Q: The target is the UPF0235 protein Mmar10_0052 from Alphaproteobacteria: MISVSSDAIAVQVRLAPGASRDCLAGSQADAAERHYLVARVRAIPEKGKANAALIALLARQLGIPKRDIDVIRGATSRMKTVRISANGPEQDRIVAQLEAFADERTPD

The starting nanobody, numbered sequentially along its chain, is: QLQLVESGGGLVQAGGSMRLSCAASRNVGFSSMGWHRQAPGKQRELVAKISPEGIEYADSVKGRFTISRDNTKNTVYLQMNSLKVEDTAVYYCAAEHKLIQLVYWGQGTQVTVSS

Structure prediction before any mutation:
Amino acid sequence: MISVSSDAIAVQVRLAPGASRDCLAGSQADAAERHYLVARVRAIPEKGKANAALIALLARQLGIPKRDIDVIRGATSRMKTVRISANGPEQDRIVAQLEAFADERTPD
Amino acid sequence: QLQLVESGGGLVQAGGSMRLSCAASRNVGFSSMGWHRQAPGKQRELVAKISPEGIEYADSVKGRFTISRDNTKNTVYLQMNSLKVEDTAVYYCAAEHKLIQLVYWGQGTQVTVSS
């Protein structure tokens, strides 16, 4: 779900567009036991709008600039890989925040 | 920042031996540690892994490579015997916290096996 290298964090995200609110909603596993961070956004599932809303949500929740967040895989898919540019002590903080979000039980 | 640092790589003749080491900068209770490798023009592949389920080796290295982990679980070793030219690759340390599916990667160490 989360891969850490010296200057980047890669996160596997399941995006749910058209939700009632923007939020991170814990983690889920697929049938192959691959885990995803669940993100809900109000934006409709038109190309680009849901991705921009995801980036804005992560930027707010992690306290980092949008320019440090890229969707690098799955741009037209609900299953996405997001790259966060970070190093040094800020990387440790962001990893700890992502761990906390993933550790929450999914509402429902 | 938590880092994995590999050491021990270099040049060795075919049939020779080499030992790789990887140390984590902190002990964070990794459930598994292991080694992957990537040869030029190929995808990164698992070489050996220690996890709660046991020890796993790639078929191509069974009987030649031995993985071990110290009692603190923050250092992993790869003993490579009977080296072949085909073992030439960049070797990467990986450490995983299974509960949250968090994987850290080292920056890699080059192993070159000459004939």

A: Every structure and binding effect here is computed rather than measured.

Q: Is the interaction with the target likely to be reinforced by the binder mutations Arg26→Leu + Leu102→Asp?

A: No, likely undermined, and severely. In the starting design, Arg26 in CDR1 forms a salt bridge with target Asp92, and Leu102 in CDR3 rests against target Ile2, Val95 and Glu99. The variant cannot be placed reliably on the target. Losing the bridge could hurt, as could putting a carboxylate among hydrophobic groups and beside a glutamate, but the effects cannot be separated. The starting design remains the incumbent.

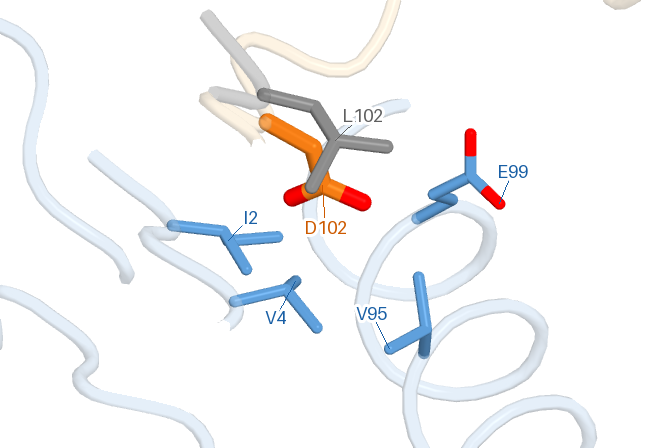
Leu102→Asp overlaid on the earlier pose, with the old side chain gray, the new one orange, and target Ile2, Val4, Val95 and Glu99 blue. Dashes in these pictures mark polar contacts in a single prediction; the text counts only contacts that most of the models share.

Q: Quick sanity check on Leu102→Ile + Val103→Thr: gain, loss, or wash?

A: A predicted wash, so neither is kept. Ile102 still touches target Ile2 but no longer reaches Val95 or Glu99. Its CDR3 neighbour at 103 pairs with target Ile2 and Val4 through main-chain hydrogen bonds, which threonine makes just as valine does.

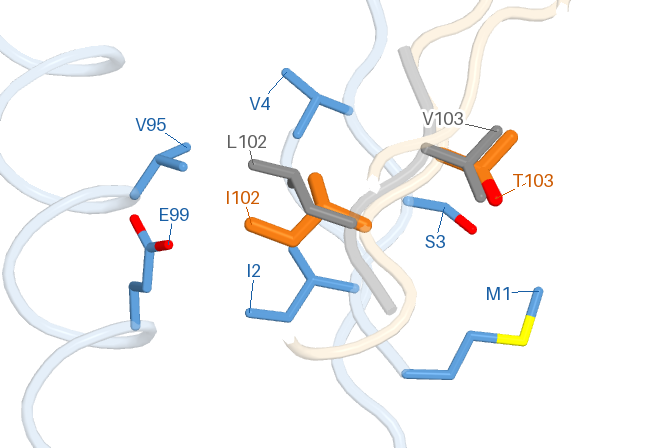
Leu102→Ile + Val103→Thr, with target Met1 through Val4, Val95 and Glu99.

Q: Judge the Leu99→Pro + Val103→Thr variant: does binding to the target drop?

A: No, predicted binding climbs, and this becomes the incumbent. The contacts do not explain why: neither leucine nor proline at CDR3 position 99 touches the target consistently, and Thr103 keeps the backbone bonds to target Ile2 and Val4. Proline may stiffen the loop, but this variant alone cannot assign the credit.

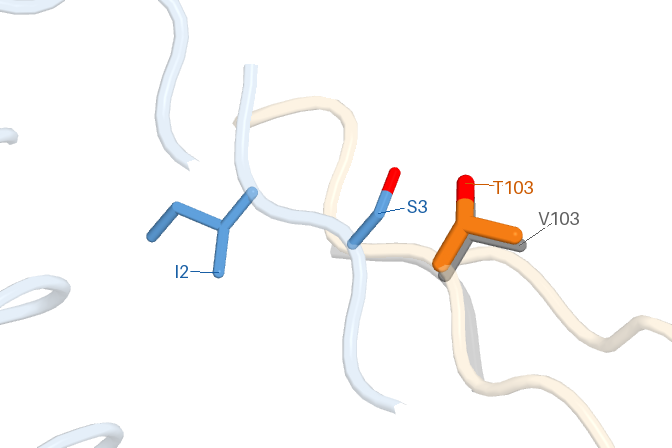
Val103→Thr, with target Ile2 and Ser3.

Q: Is Val28→Ser likely to reinforce the interaction?

A: Yes, likely reinforced, and Ser28 is carried forward. This CDR1 position makes no lasting contact with the target before or after, so any reason is speculative. A small polar residue may suit the loop's shape or its exposure to water.

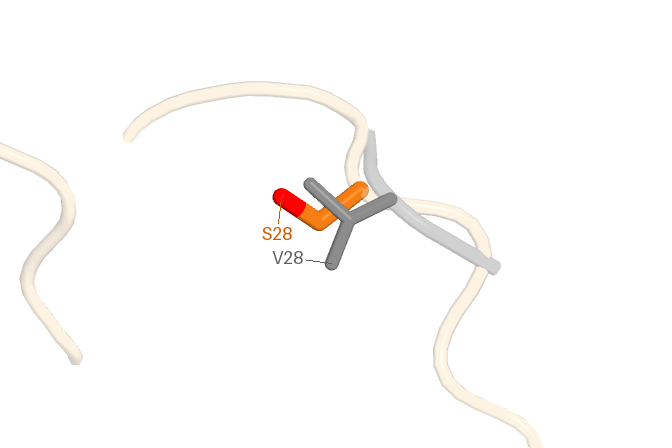
Val28→Ser, with no target residue near enough to draw.

Q: Gain, loss, or wash for Tyr104→Arg?

A: A large predicted loss, so tyrosine stays. Tyr104 in CDR3 lies against target Val4, and with arginine the complex has no dependable arrangement. A flexible, charged chain is plausibly a poor substitute for a flat ring on a hydrophobic surface.

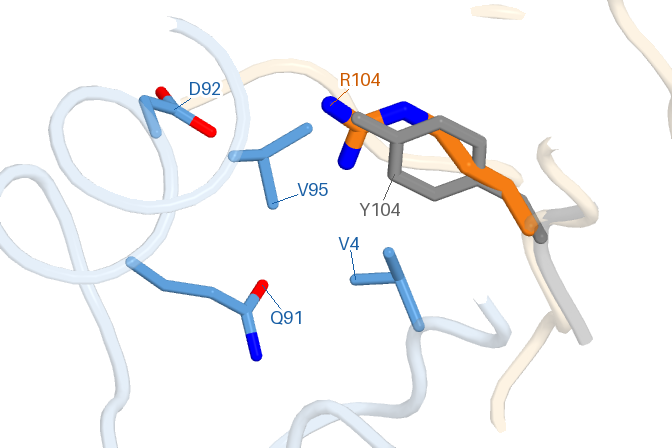
Tyr104→Arg, with target Val4, Gln91, Asp92 and Val95.

Q: Does binding drop with Tyr104→Val?

A: Yes, it is predicted to drop sharply, and the incumbent stands. Valine is hydrophobic, yet the binder's placement becomes uncertain. Its short side chain probably cannot cover target Val4 as the ring does.

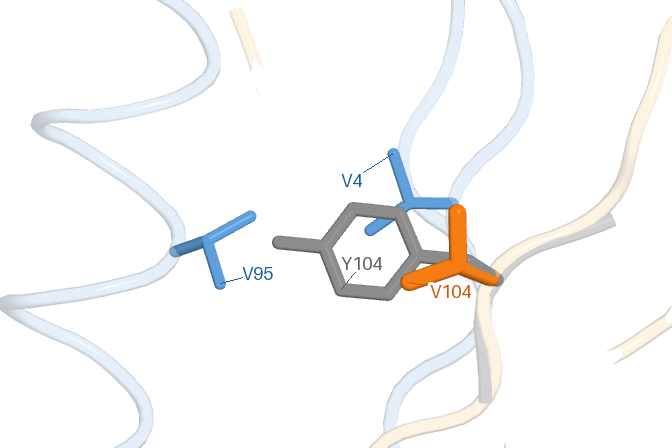
Tyr104→Val, with target Val4 and Val95.

Q: Is the interaction likely to be reinforced by Pro99→Arg?

A: No, likely undermined by a wide margin, so proline is retained. Pro99 only grazes target His35 in the incumbent, yet arginine leaves no trustworthy binding geometry. So light a contact hardly explains the loss, which suggests that proline matters for the shape of CDR3.

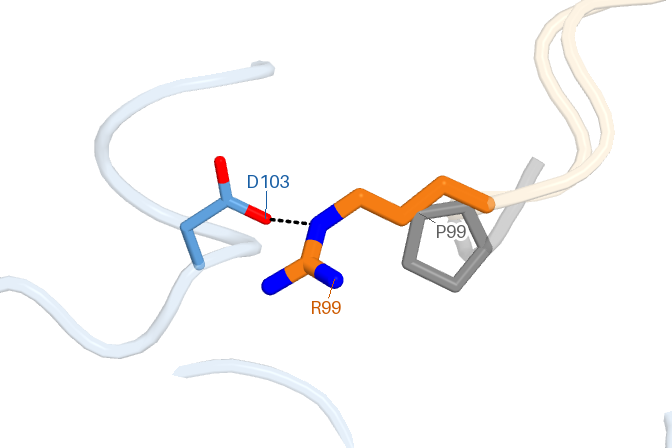
Pro99→Arg, with target Asp103.

Q: Quick check on the reversion Thr103→Val: gain, loss, or wash?

A: A computed wash, and Thr103 stays. Both residues make the same backbone bonds with target Ile2 and Val4. Since undoing this half of the earlier pair changes little, that gain probably comes from Leu99→Pro.

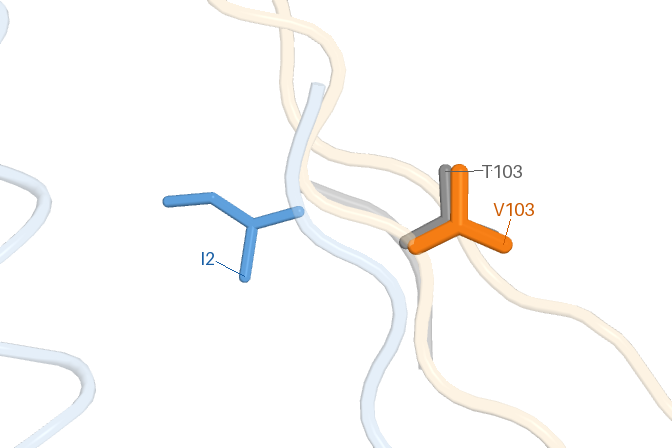
Thr103→Val, with target Ile2.

Q: Judge the Tyr104→Met variant: does binding drop?

A: Yes, modelled binding drops steeply, and the mutation is discarded. Where tyrosine leans on target Val4, methionine yields no clear docking arrangement. It is long and nonpolar, so reach and greasiness seem insufficient without the ring's breadth or rigidity.

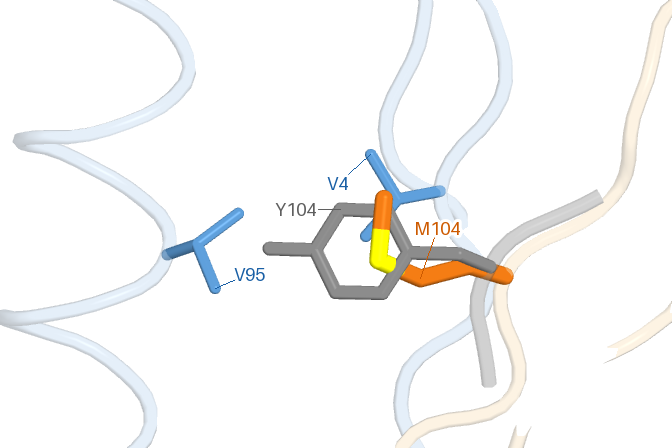
Tyr104→Met overlaid on the earlier pose, with target Val4 and Val95.

Q: Is Arg26→Tyr + Tyr104→Ile likely to reinforce the interaction?

A: No, it likely undermines it badly, and neither is kept. The variant gives up both the charge that pairs with target Asp92 and the ring that meets target Val4, and its position on the target is unresolved. Other replacements of Tyr104 are very costly alone, so this says little about Arg26.

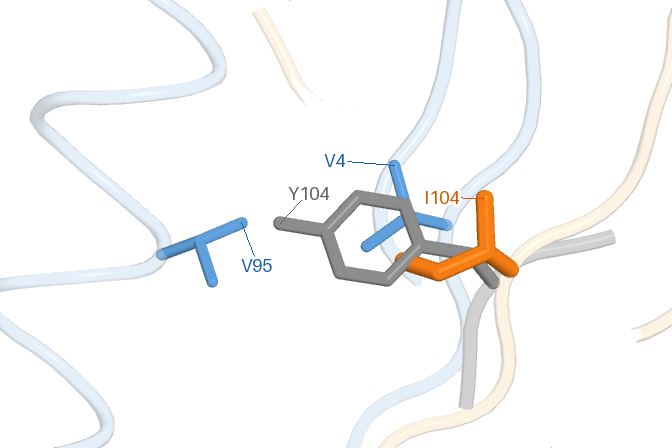
Tyr104→Ile, with target Val4 and Val95.

Q: Pro99→Val: gain, loss, or wash?

A: A large expected loss, so Pro99 remains. Valine lacks proline's faint touch on target His35, and the binder's neighbouring Ile100 loses its contact with target Ala102. Leucine, arginine and valine all appear to serve less well here, consistent with proline's ring holding the backbone in a useful shape.

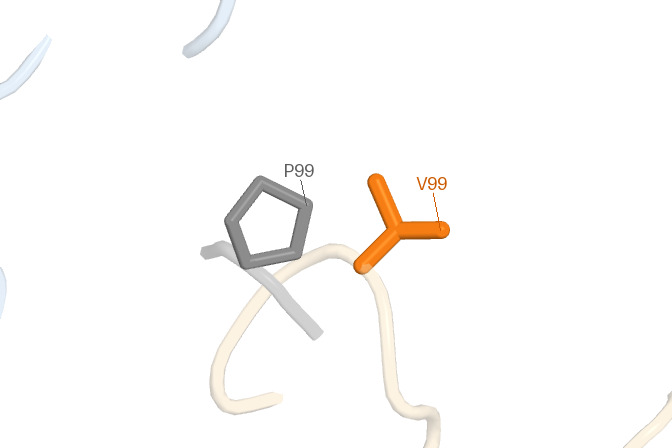
Pro99→Val, with no target residue close enough to show.

Q: Does binding to the target drop with Ile100→Arg?

A: No, it is predicted to hold steady, and the incumbent is unchanged. Ile100 in CDR3 sits against target Met1, Glu99 and Ala102. Arginine instead lies along target Glu33, forms a salt bridge with it, and makes a backbone bond to Met1. Binder Lys98 also gains a salt bridge to target Glu99, but binder Gln101 loses hydrogen bonds to the backbone of target Met1, Glu33 and His35. The gains and losses apparently cancel.

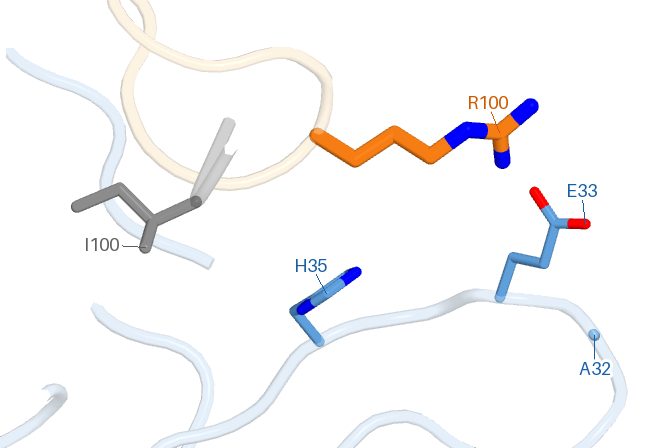
Ile100→Arg, with the old binder overlaid on the new pose beside target Ala32, Glu33 and His35.

Q: Is the interaction likely to be reinforced by Ile100→Pro?

A: Yes, likely reinforced, making this the incumbent. Proline trades isoleucine's contacts for a backbone bond to target Met1 and a seat against His35. Binder Lys98 gains a salt bridge with target Asp103, while binder Gln101 gains a hydrogen bond to target Glu99 and gives up those to Met1 and Glu33. Binder Gln1 also loses its packing against target Gln91. Consecutive prolines may settle the loop into a better fit at the start of the target chain.

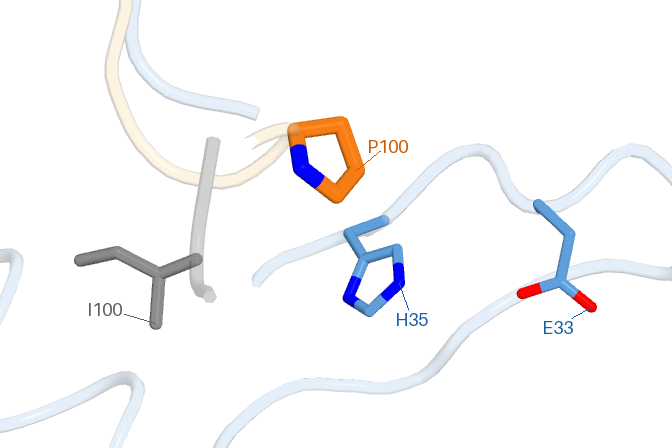
Ile100→Pro, with the old binder overlaid on the new pose beside target Glu33 and His35.

Q: Quick sanity check on Pro100→His + Gln101→Gly: gain, loss, or wash?

A: A predicted loss, so both are dropped. His100 touches target Met1 and Ala102 and hydrogen-bonds to Asp103, but proline's contact with His35 is gone. Gly101 pairs with the backbone of target Met1 and Ile2, without glutamine's bond to Glu99, and binder Gln1 again nestles against target Gln91. A looser loop may outweigh the new contacts, though neither mutation can be blamed alone.

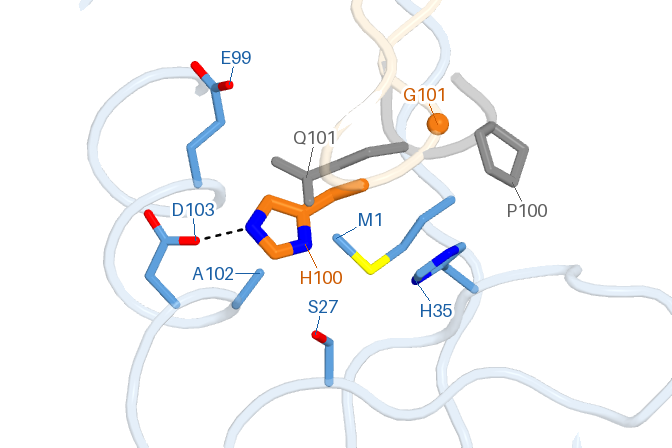
Pro100→His + Gln101→Gly, with the old binder overlaid on the new pose beside target Met1, Ser27, His35, Glu99, Ala102 and Asp103.

Q: Judge the Gln101→Leu variant: does binding drop?

A: No, computed binding holds steady, and Gln101 stays. Leucine keeps the backbone bond to target Ile2 while losing the contact with Met1 and the hydrogen bond to Glu99. The salt bridge from binder Lys98 to target Asp103 also goes, and binder Gln1 regains its packing against target Gln91. The main chain seems to matter more than the side chain here.

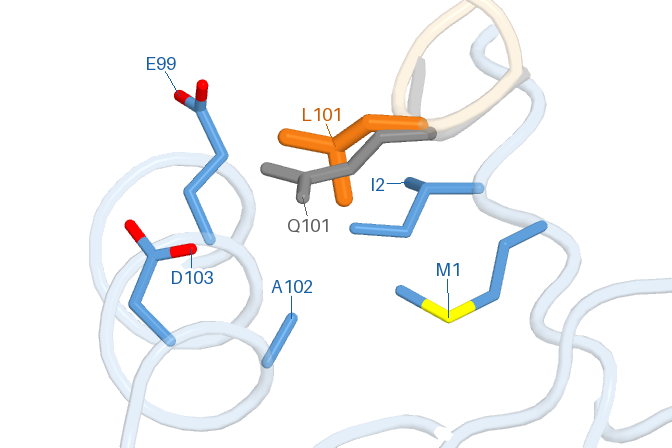
Gln101→Leu, with target Met1, Ile2, Glu99, Ala102 and Asp103.

Q: Is Tyr104→Ser likely to reinforce the interaction?

A: No, it likely undermines it heavily, so the incumbent stands. Serine offers a hydroxyl without the ring that covers target Val4, and no convincing bound arrangement emerges. It is probably too small and polar for this spot.

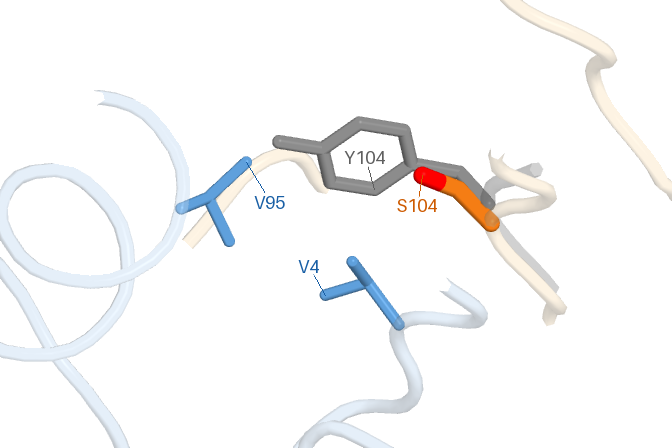
Tyr104→Ser overlaid on the earlier pose, with target Val4 and Val95.

Q: Gain, loss, or wash for Leu102→Phe?

A: A modelled loss, and leucine is kept. Phenylalanine meets the same target residues, Ile2, Val95 and Glu99, but its neighbours shift: binder Gln101 moves its hydrogen bond from target Glu99 to target Ser27, and binder Lys98 gains a salt bridge with target Glu99. The bulkier ring may fit less comfortably between the target's strand and helix.

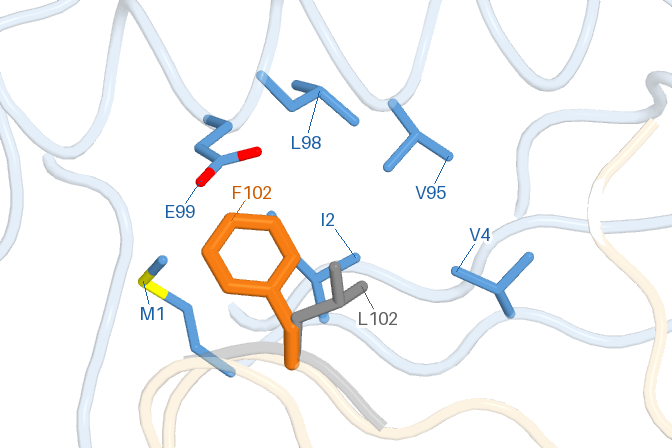
Leu102→Phe, with target Met1, Ile2, Val4, Val95, Leu98 and Glu99.

Q: Does binding drop with Tyr104→Asn?

A: Yes, predicted binding falls a long way, so tyrosine stays. With asparagine the binder has no well-defined place on the target. A short polar amide presumably cannot reproduce the ring's nonpolar contact with target Val4.

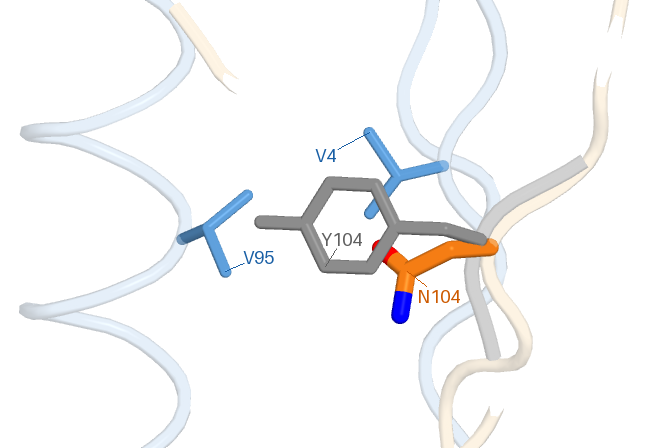
Tyr104→Asn overlaid on the earlier pose, with target Val4 and Val95.

Q: Is the interaction likely to be reinforced by Tyr104→Asp?

A: No, likely undermined, and greatly, so the incumbent holds. The ring against target Val4 is lost, and the binding geometry is again uncertain. Burying a charge would be costly, but neutral replacements also fare badly, so the missing ring is the likelier common cause.

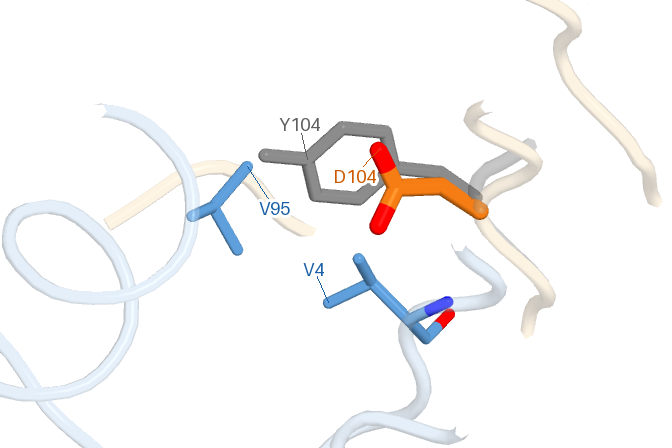
Tyr104→Asp overlaid on the earlier pose, with target Val4 and Val95.

Q: Which design ranks best overall?

A: The one carrying Val28→Ser + Leu99→Pro + Ile100→Pro + Val103→Thr. It is predicted to bind far better than the start, with a confidently modelled interface.

Its sequence is: QLQLVESGGGLVQAGGSMRLSCAASRNSGFSSMGWHRQAPGKQRELVAKISPEGIEYADSVKGRFTISRDNTKNTVYLQMNSLKVEDTAVYYCAAEHKPPQLTYWGQGTQVTVSS

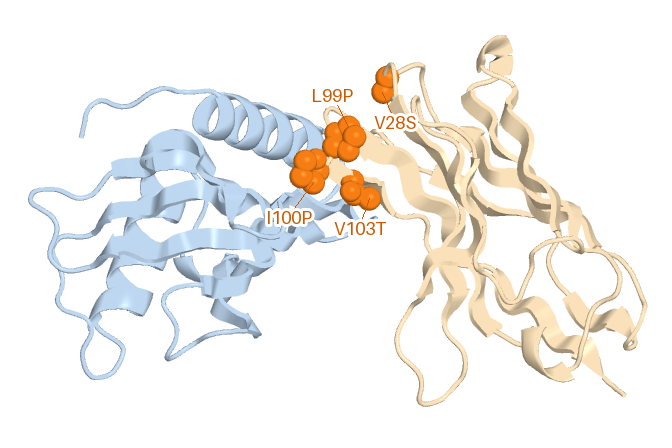
The whole final complex, with the target pale blue, the binder pale orange, and side chains that differ from the start as orange spheres.

Q: What does this target want from a binder?

A: The predictions favor a binder that runs alongside the target's first strand, backbone to backbone. Binder Pro100, Gln101, Thr103 and framework Trp105 supply those bonds to target Met1, Ile2 and Val4. Some side chains along this stretch have latitude: glutamine or leucine serves at 101, and threonine or valine at 103.

The nonpolar contacts are choosier. Binder position 104 favors tyrosine against target Val4, and every replacement tried, whether aliphatic, polar or charged, is predicted to bind far worse. Other aromatics are untested. Position 102 favors a medium aliphatic side chain such as leucine against target Ile2, Val95 and Glu99, with isoleucine apparently tolerated.

Leading into that stretch, the predictions favor proline at binder positions 99 and 100, probably for loop shape. They also prefer serine to valine at 28, for reasons the contacts do not reveal.

Around this core, binder Gln1, Leu2 and Arg26 engage target Asp92, and binder His97, Lys98 and Gln107 reach target Glu99, Asp103 and Ser6 respectively. None is mutated alone, so their individual worth is unknown, and new salt bridges do not by themselves ensure better predicted binding.

The predictions argue against removing the ring at 104, replacing proline at 99, or crowding 102 with phenylalanine. Aspartate at 102 and a loosened loop at 100 and 101 also look unfavorable, though that evidence comes only from paired mutations.